Side-chain replacements in a minibinder directed at a GNAT family N-acetyltransferase

The starting design was a 67-residue minibinder that lay against the strands and loops of a GNAT family N-acetyltransferase from Enterobacteriaceae. All structures and binding effects described here were computed, not measured.

Target sequence: MDAEHLFFIYTKERCVGIGAIKRPGAGYKLGSFEKAGVSEQEKYDFELGWVYVNEKMRGLQLGSKLMESICHYISENLSDKGCFATVRQINTRMQHLFVKYNFSKIGHSYKSGRGDYFLDLYVKA

Starting design: EIRFSPYFRDGKEVSDMSLKELIKELKELIKDIKENGNDYVEDVDQAVKVLDKLIEELKEEDELKKQ

Co-folded model of the target and the binder:
Amino acid sequence: MDAEHLFFIYTKERCVGIGAIKRPGAGYKLGSFEKAGVSEQEKYDFELGWVYVNEKMRGLQLGSKLMESICHYISENLSDKGCFATVRQINTRMQHLFVKYNFSKIGHSYKSGRGDYFLDLYVKA
Amino acid sequence: EIRFSPYFRDGKEVSDMSLKELIKELKELIKDIKENGNDYVEDVDQAVKVLDKLIEELKEEDELKKQ
């Protein structure tokens, strides 16, 4: 899977964070939705992921600013397409951030196919 | 000062920085994600692979500018 769009957040010319809009493979998308117990995968064409901000810079609301920029891009360029995200179950900060930007959790938590952790599925129409 | 620089696979601008400076910053970001991202990024290995590929593409572009 290759990223469709990458977003970087800088402070004083230092790159301190990243986010991505990804073009998921159909099998991956179907599998993720099936594991979560939902069959709505055809409503969502793009995946938002890899949202990360440097630990030293957390507390400056950079995650919110990054998400705002990404969501603005989606609104301007991908407005007729839905977006989904998978978020680690333990990452409560990221789950709160997705809810803040009008994503909704659907289905149930499921074990990742890529490692020993659980995921929650979030969607935004 | 906080900047946002979208990057597209079709080679759109990543930042105002020189290619060498951008490559340096991406390497530092990769190091940070590898060290601190495991509990937060949903797939660290995939993110690192894409960033490594981006760095290689930027290195090729930088070499072409020297010619």

The binder's first strand paired with the target backbone at F8. Its two helices set L26, L29, L51 and L54 against a hydrophobic patch formed by target F8 and I18, while the loop between them reached target W50, Y52, R88 and R114. Each design was made from the current lead, the best so far, and compared with it.

Design 1. R3G, near the N-terminus, and A47L, in helix 2, were together predicted to strengthen binding. R3 had no steady contact, whereas G3 formed a backbone hydrogen bond with target Y10. A47 had touched target W50, and the longer leucine also reached target I18. Backbone pairing and fuller hydrophobic packing may both have contributed, and both replacements were kept.

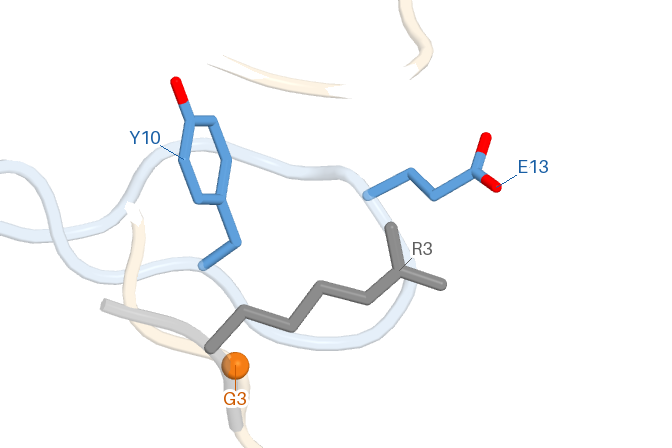
R3G near target Y10 and E13, with the old side chain gray, the new one orange and target residues blue. Here and below, any dashes link polar atoms that lie close in one sampled model; the discussion ignores those that don't recur across predictions.

Design 2. D43I, in the interhelical loop, rendered the binder far less sticky toward the target in the model. D43 had formed a salt bridge with target R114, which isoleucine cannot do. The variant could not be placed reliably, so lost charge pairing was only a plausible explanation. The lead was unchanged.

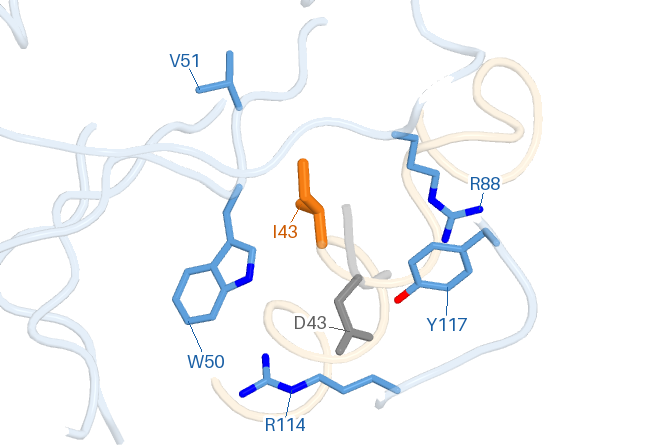
D43I laid onto the earlier design's pose, near target W50, R88 and R114.

Design 3. The variant carrying V41W in the loop and L47I in helix 2 was predicted to bind far worse than the current lead. V41 had nestled against target W50 and Y52, and L47 against target I18 and W50. No dependable pose emerged. A bulky indole or a β-branched helix residue might have spoiled the fit, and neither was kept.

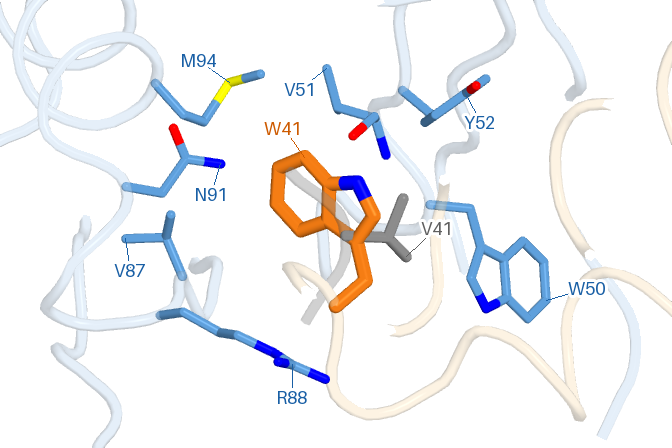
V41W among target W50, V51, Y52 and R88.

Design 4. Y7A, just after strand 1, strengthened predicted binding. Y7 had lain against target L6 and F8 and paired with the backbone of L6. In a shifted pose, A7 paired with target F8 and touched target L66, while binder G3 exchanged its partner, target Y10, for L6. Removing the ring apparently permitted a more favorable strand register. This became the lead.

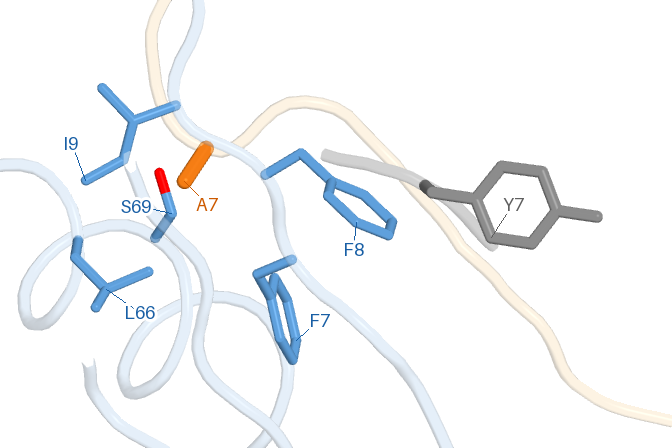
Y7A near target F8, I9 and L66, with the old binder laid onto the new pose.

Design 5. E1S, at the N-terminus, and D39Y, in the interhelical loop, made the modelled binder stickier. Position 1 had no steady contact before or after. Y39 gave up the aspartate's salt bridge to target R88 but kept the backbone hydrogen bond and spread across target R88, I90 and N91. That broad contact was the likelier cause, although it was not tested alone. Both were carried forward.

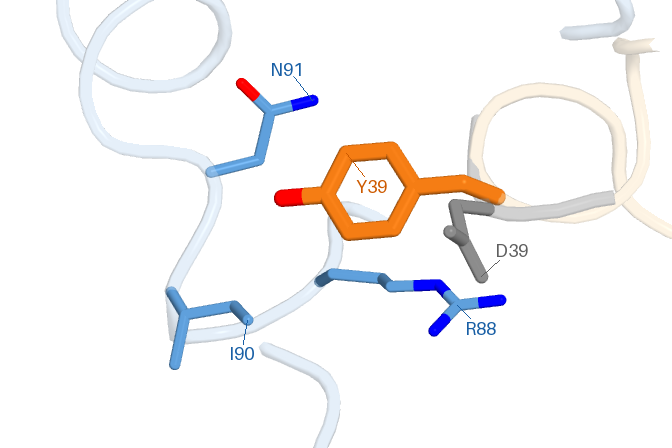
D39Y beside target R88, I90 and N91.

Design 6. With E25K in helix 1 and Y40D in the loop, the variant was a worse predicted binder than the current lead. K25 lost the glutamate's salt bridge to target R14, placing like charges together. D40 traded the tyrosine's contacts with target Y52 and R58 for a hydrogen bond to target N91 and a salt bridge to target R93. Either change could have been responsible, and both were dropped.

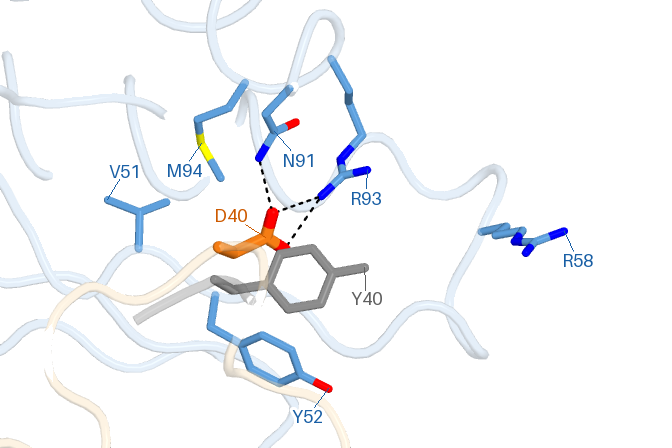
Y40D near target Y52, R58, N91 and R93.

Design 7. E42W, in the same loop, was predicted to weaken binding. Despite lying near the acidic target E47, E42 had formed a salt bridge with target K22 and a hydrogen bond to the backbone of target W50. W42 instead rested against target Y28 and R114, and binder D43 switched from R114 to K22. The new aromatic contact apparently did not repay this rearrangement, and E42 stayed.

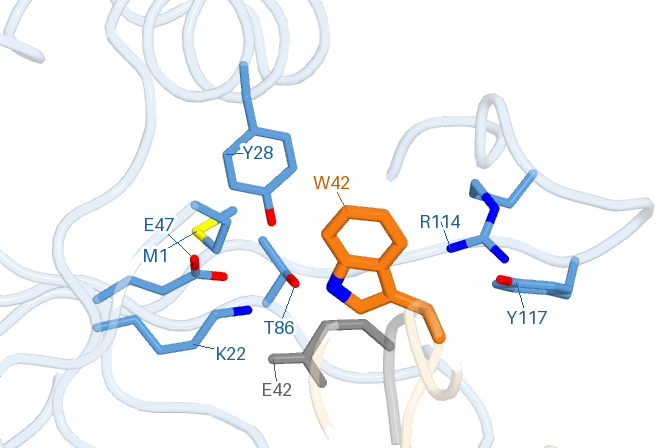
E42W near target K22, Y28, E47 and R114.

Design 8. P6T, in strand 1, rendered the binder stickier in the calculation. Both residues touched target Y10, so the contacts did not explain the gain. Threonine generally suits strands better than proline and may have steadied this one. The variant became the lead.

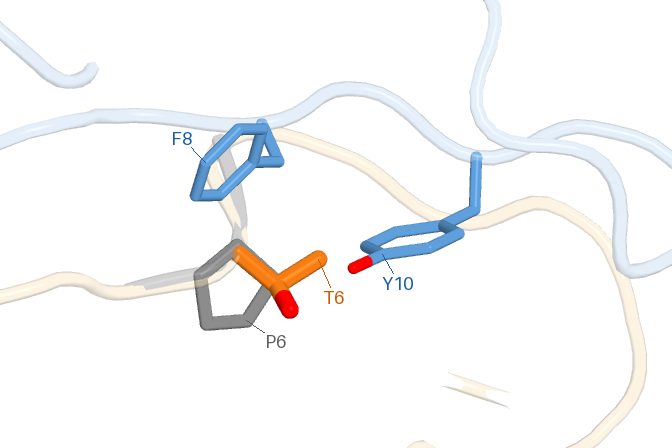
P6T beside target F8 and Y10.

Design 9. The E25K and L29F variant, altered twice in helix 1, was expected to bind far worse than the current lead. K25 again lacked the salt bridge to target R14. L29 had touched target F8 and I18, whereas F29 left F8 for target C15 through I18 and Y52. The binder's strand pairing also shifted. Suspicion fell on E25K, shared with design 6, and neither replacement was retained.

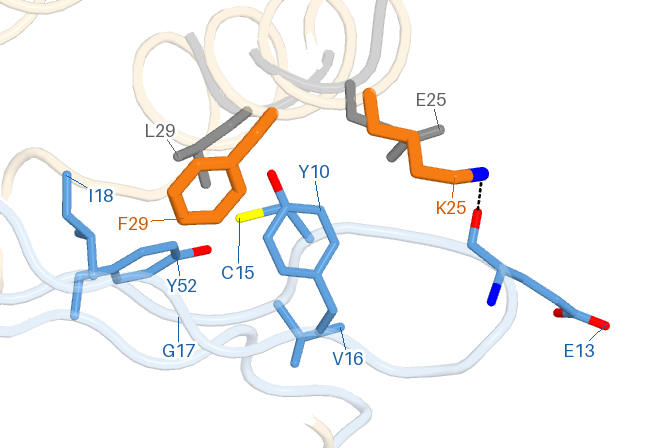
L29F and E25K near target Y10, E13, C15, I18 and Y52.

Design 10. Y39Q, in the loop, and V50M, in helix 2, together weakened predicted binding. Q39 only grazed target R88, I90 and N91, which the tyrosine had covered. M50 kept the valine's contact with target W50 and added target L6. The result was consistent with a need for the ring at 39, without excluding a cost from methionine. The lead stood.

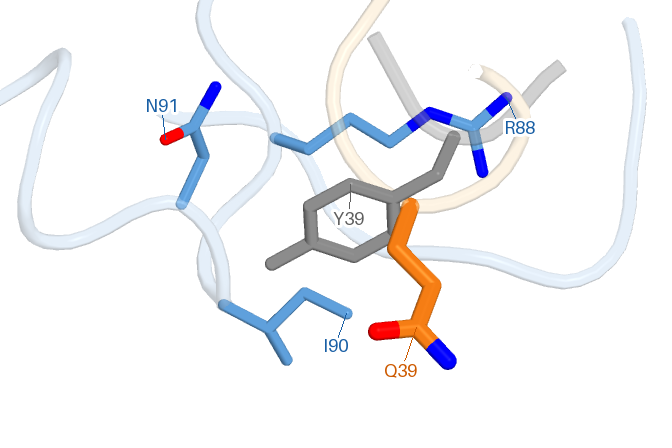
Y39Q beside target R88, I90 and N91.

Design 11. M17L, in the loop before helix 1, left the modelled binder about as sticky as before. Leucine preserved the contact with target Y10 and also touched target E13. Either hydrophobic side chain seemed adequate, and M17 remained.

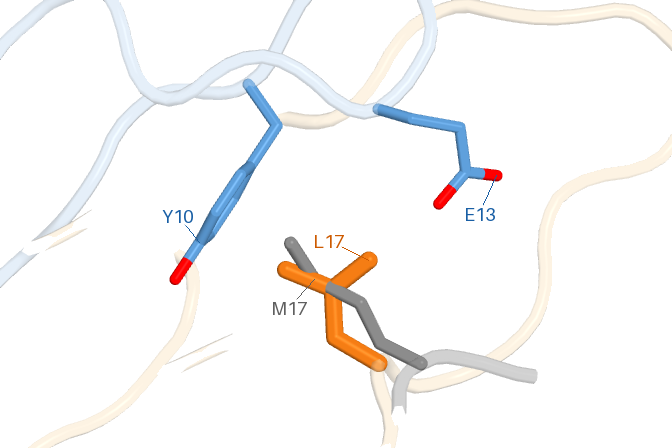
M17L beside target Y10 and E13.

Design 12. The variant with L29F alone was predicted to bind about as well as the current lead. F29 again exchanged target F8 for C15, V16, G17 and Y52 while retaining I18. The wider contact brought no evident benefit and was not adopted. This implicated E25K, alone or in combination, in the loss in design 9.

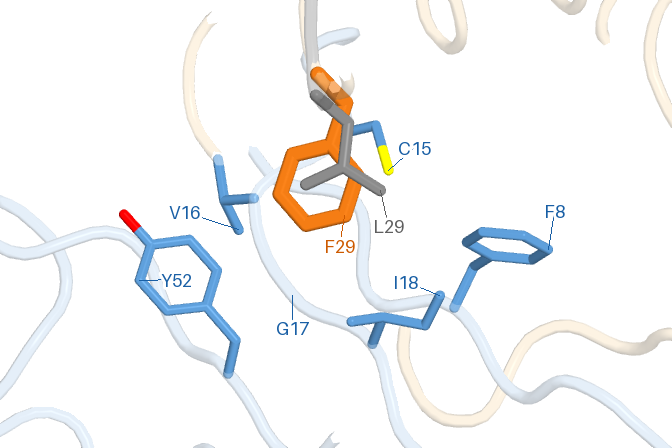
L29F among target F8, C15, V16, G17, I18 and Y52.

Design 13. S5A, in strand 1, combined with L29F, greatly weakened predicted binding. S5 had hydrogen-bonded to target H5 and paired with the backbone of target L6 and F8, but A5 made only faint contact with them. F29 sat as it had when tolerated alone, which pointed to the missing serine. The pair was discarded.

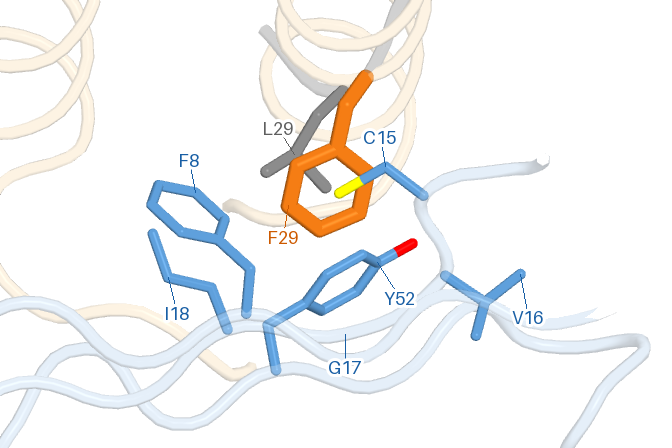
L29F near target F8, C15, I18 and Y52.

Design 14. L29F with Y40D made the binder roughly no more or less sticky in the model. F29 repeated its earlier contacts. D40 lost the tyrosine's contact with target Y52 but formed salt bridges with target R58 and R93, perhaps compensating. This tolerance further implicated E25K in design 6, although D40 had not bridged to R58 there. The lead was unchanged.

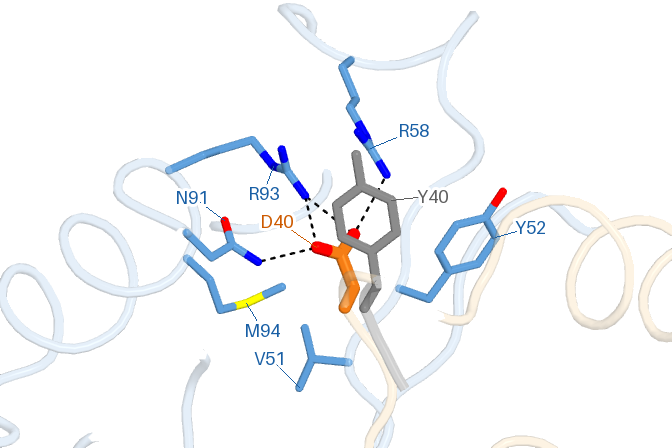
Y40D near target Y52, R58, N91 and R93.

Design 15. The F8G variant, altered in the binder's second strand, was a worse predicted binder than the current lead. The phenylalanine had rested against target I9, L62 and K65 and paired with the backbone of target Y10. Glycine scarcely reached the target, and binder D10 also lost its pairing with Y10. Lost packing and added flexibility probably loosened the strand, so the phenylalanine stayed.

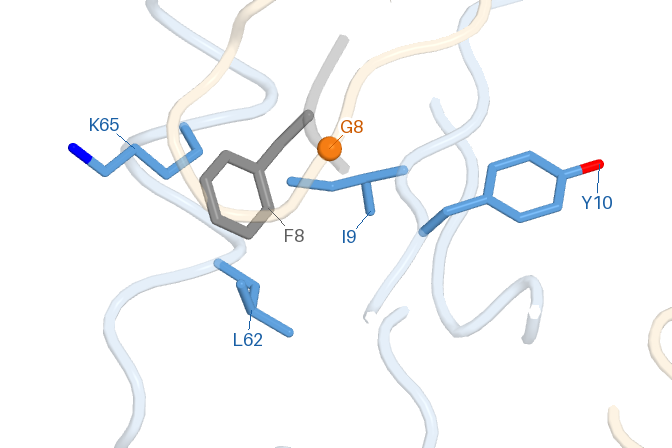
F8G near target I9, Y10, L62 and K65.

Design 16. S5A alone was predicted to weaken binding greatly. A5 touched target F8 but lost the serine's hydrogen bonds to target H5, L6 and F8. Binder F4 replaced G3 in pairing with target L6, suggesting that the serine hydroxyl helped fix the strand register. This replacement sufficed to explain design 13 and was not kept.

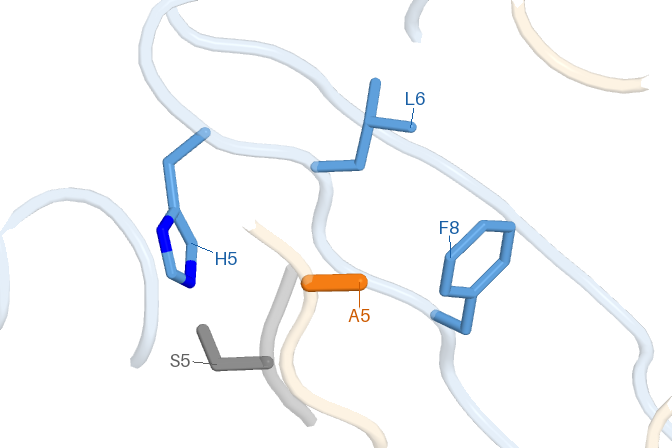
S5A near target H5, L6 and F8, with the old binder laid onto the new pose.

Design 17. E25N and L29W, both in helix 1, rendered the modelled binder far less sticky. N25 made no steady contact, forfeiting the salt bridge to target R14. W29 lay where F29 had, but binder D32 lost contacts with target Y52 and N54. Lost charge, excess bulk or both could have been responsible, and the lead stood.

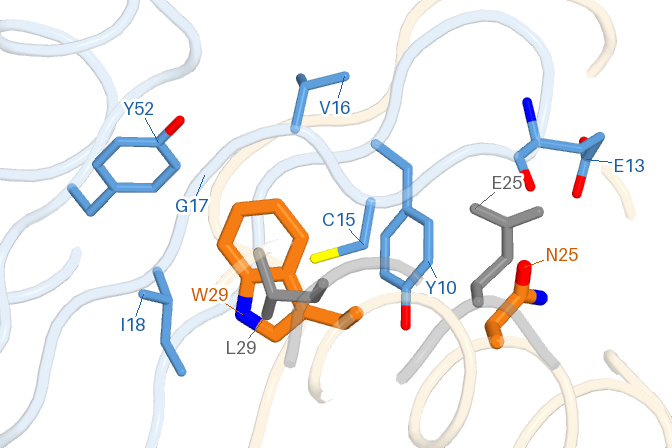
L29W and E25N near target E13, C15, I18 and Y52.

The best design overall was design 8, carrying E1S, R3G, P6T, Y7A, D39Y and A47L. It had a confidently modelled interface and was predicted to bind far better than the start.

Final design: SIGFSTAFRDGKEVSDMSLKELIKELKELIKDIKENGNYYVEDVDQLVKVLDKLIEELKEEDELKKQ

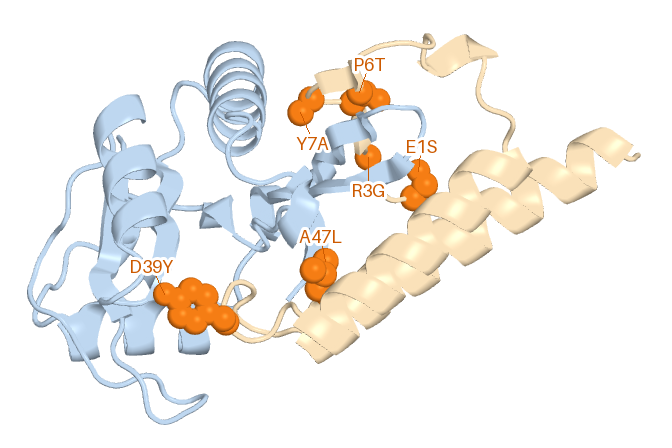
The final complex, with the target pale blue, the binder pale orange and side chains differing from the start as orange spheres.

The predictions favored a binder that paired along target L6 to Y10, with serine at binder position 5, threonine over proline at 6, alanine over tyrosine at 7 and phenylalanine at 8. They also favored acidic side chains at 25, 42 and 43, facing target R14, K22 and R114 respectively, although position 25 was never changed alone. Hydrophobic binder residues covered target F8, I18, W50 and Y52, and tyrosine at 39 appeared to suit target R88, I90 and N91. Leucine at 17, phenylalanine at 29 and, alongside the latter, aspartate at 40 were tolerated without gain. The predictions argued against removing the hydroxyl at 5, the ring at 8 or any of those acidic groups, and against tryptophan at 29 or 41, each tested only with a second replacement.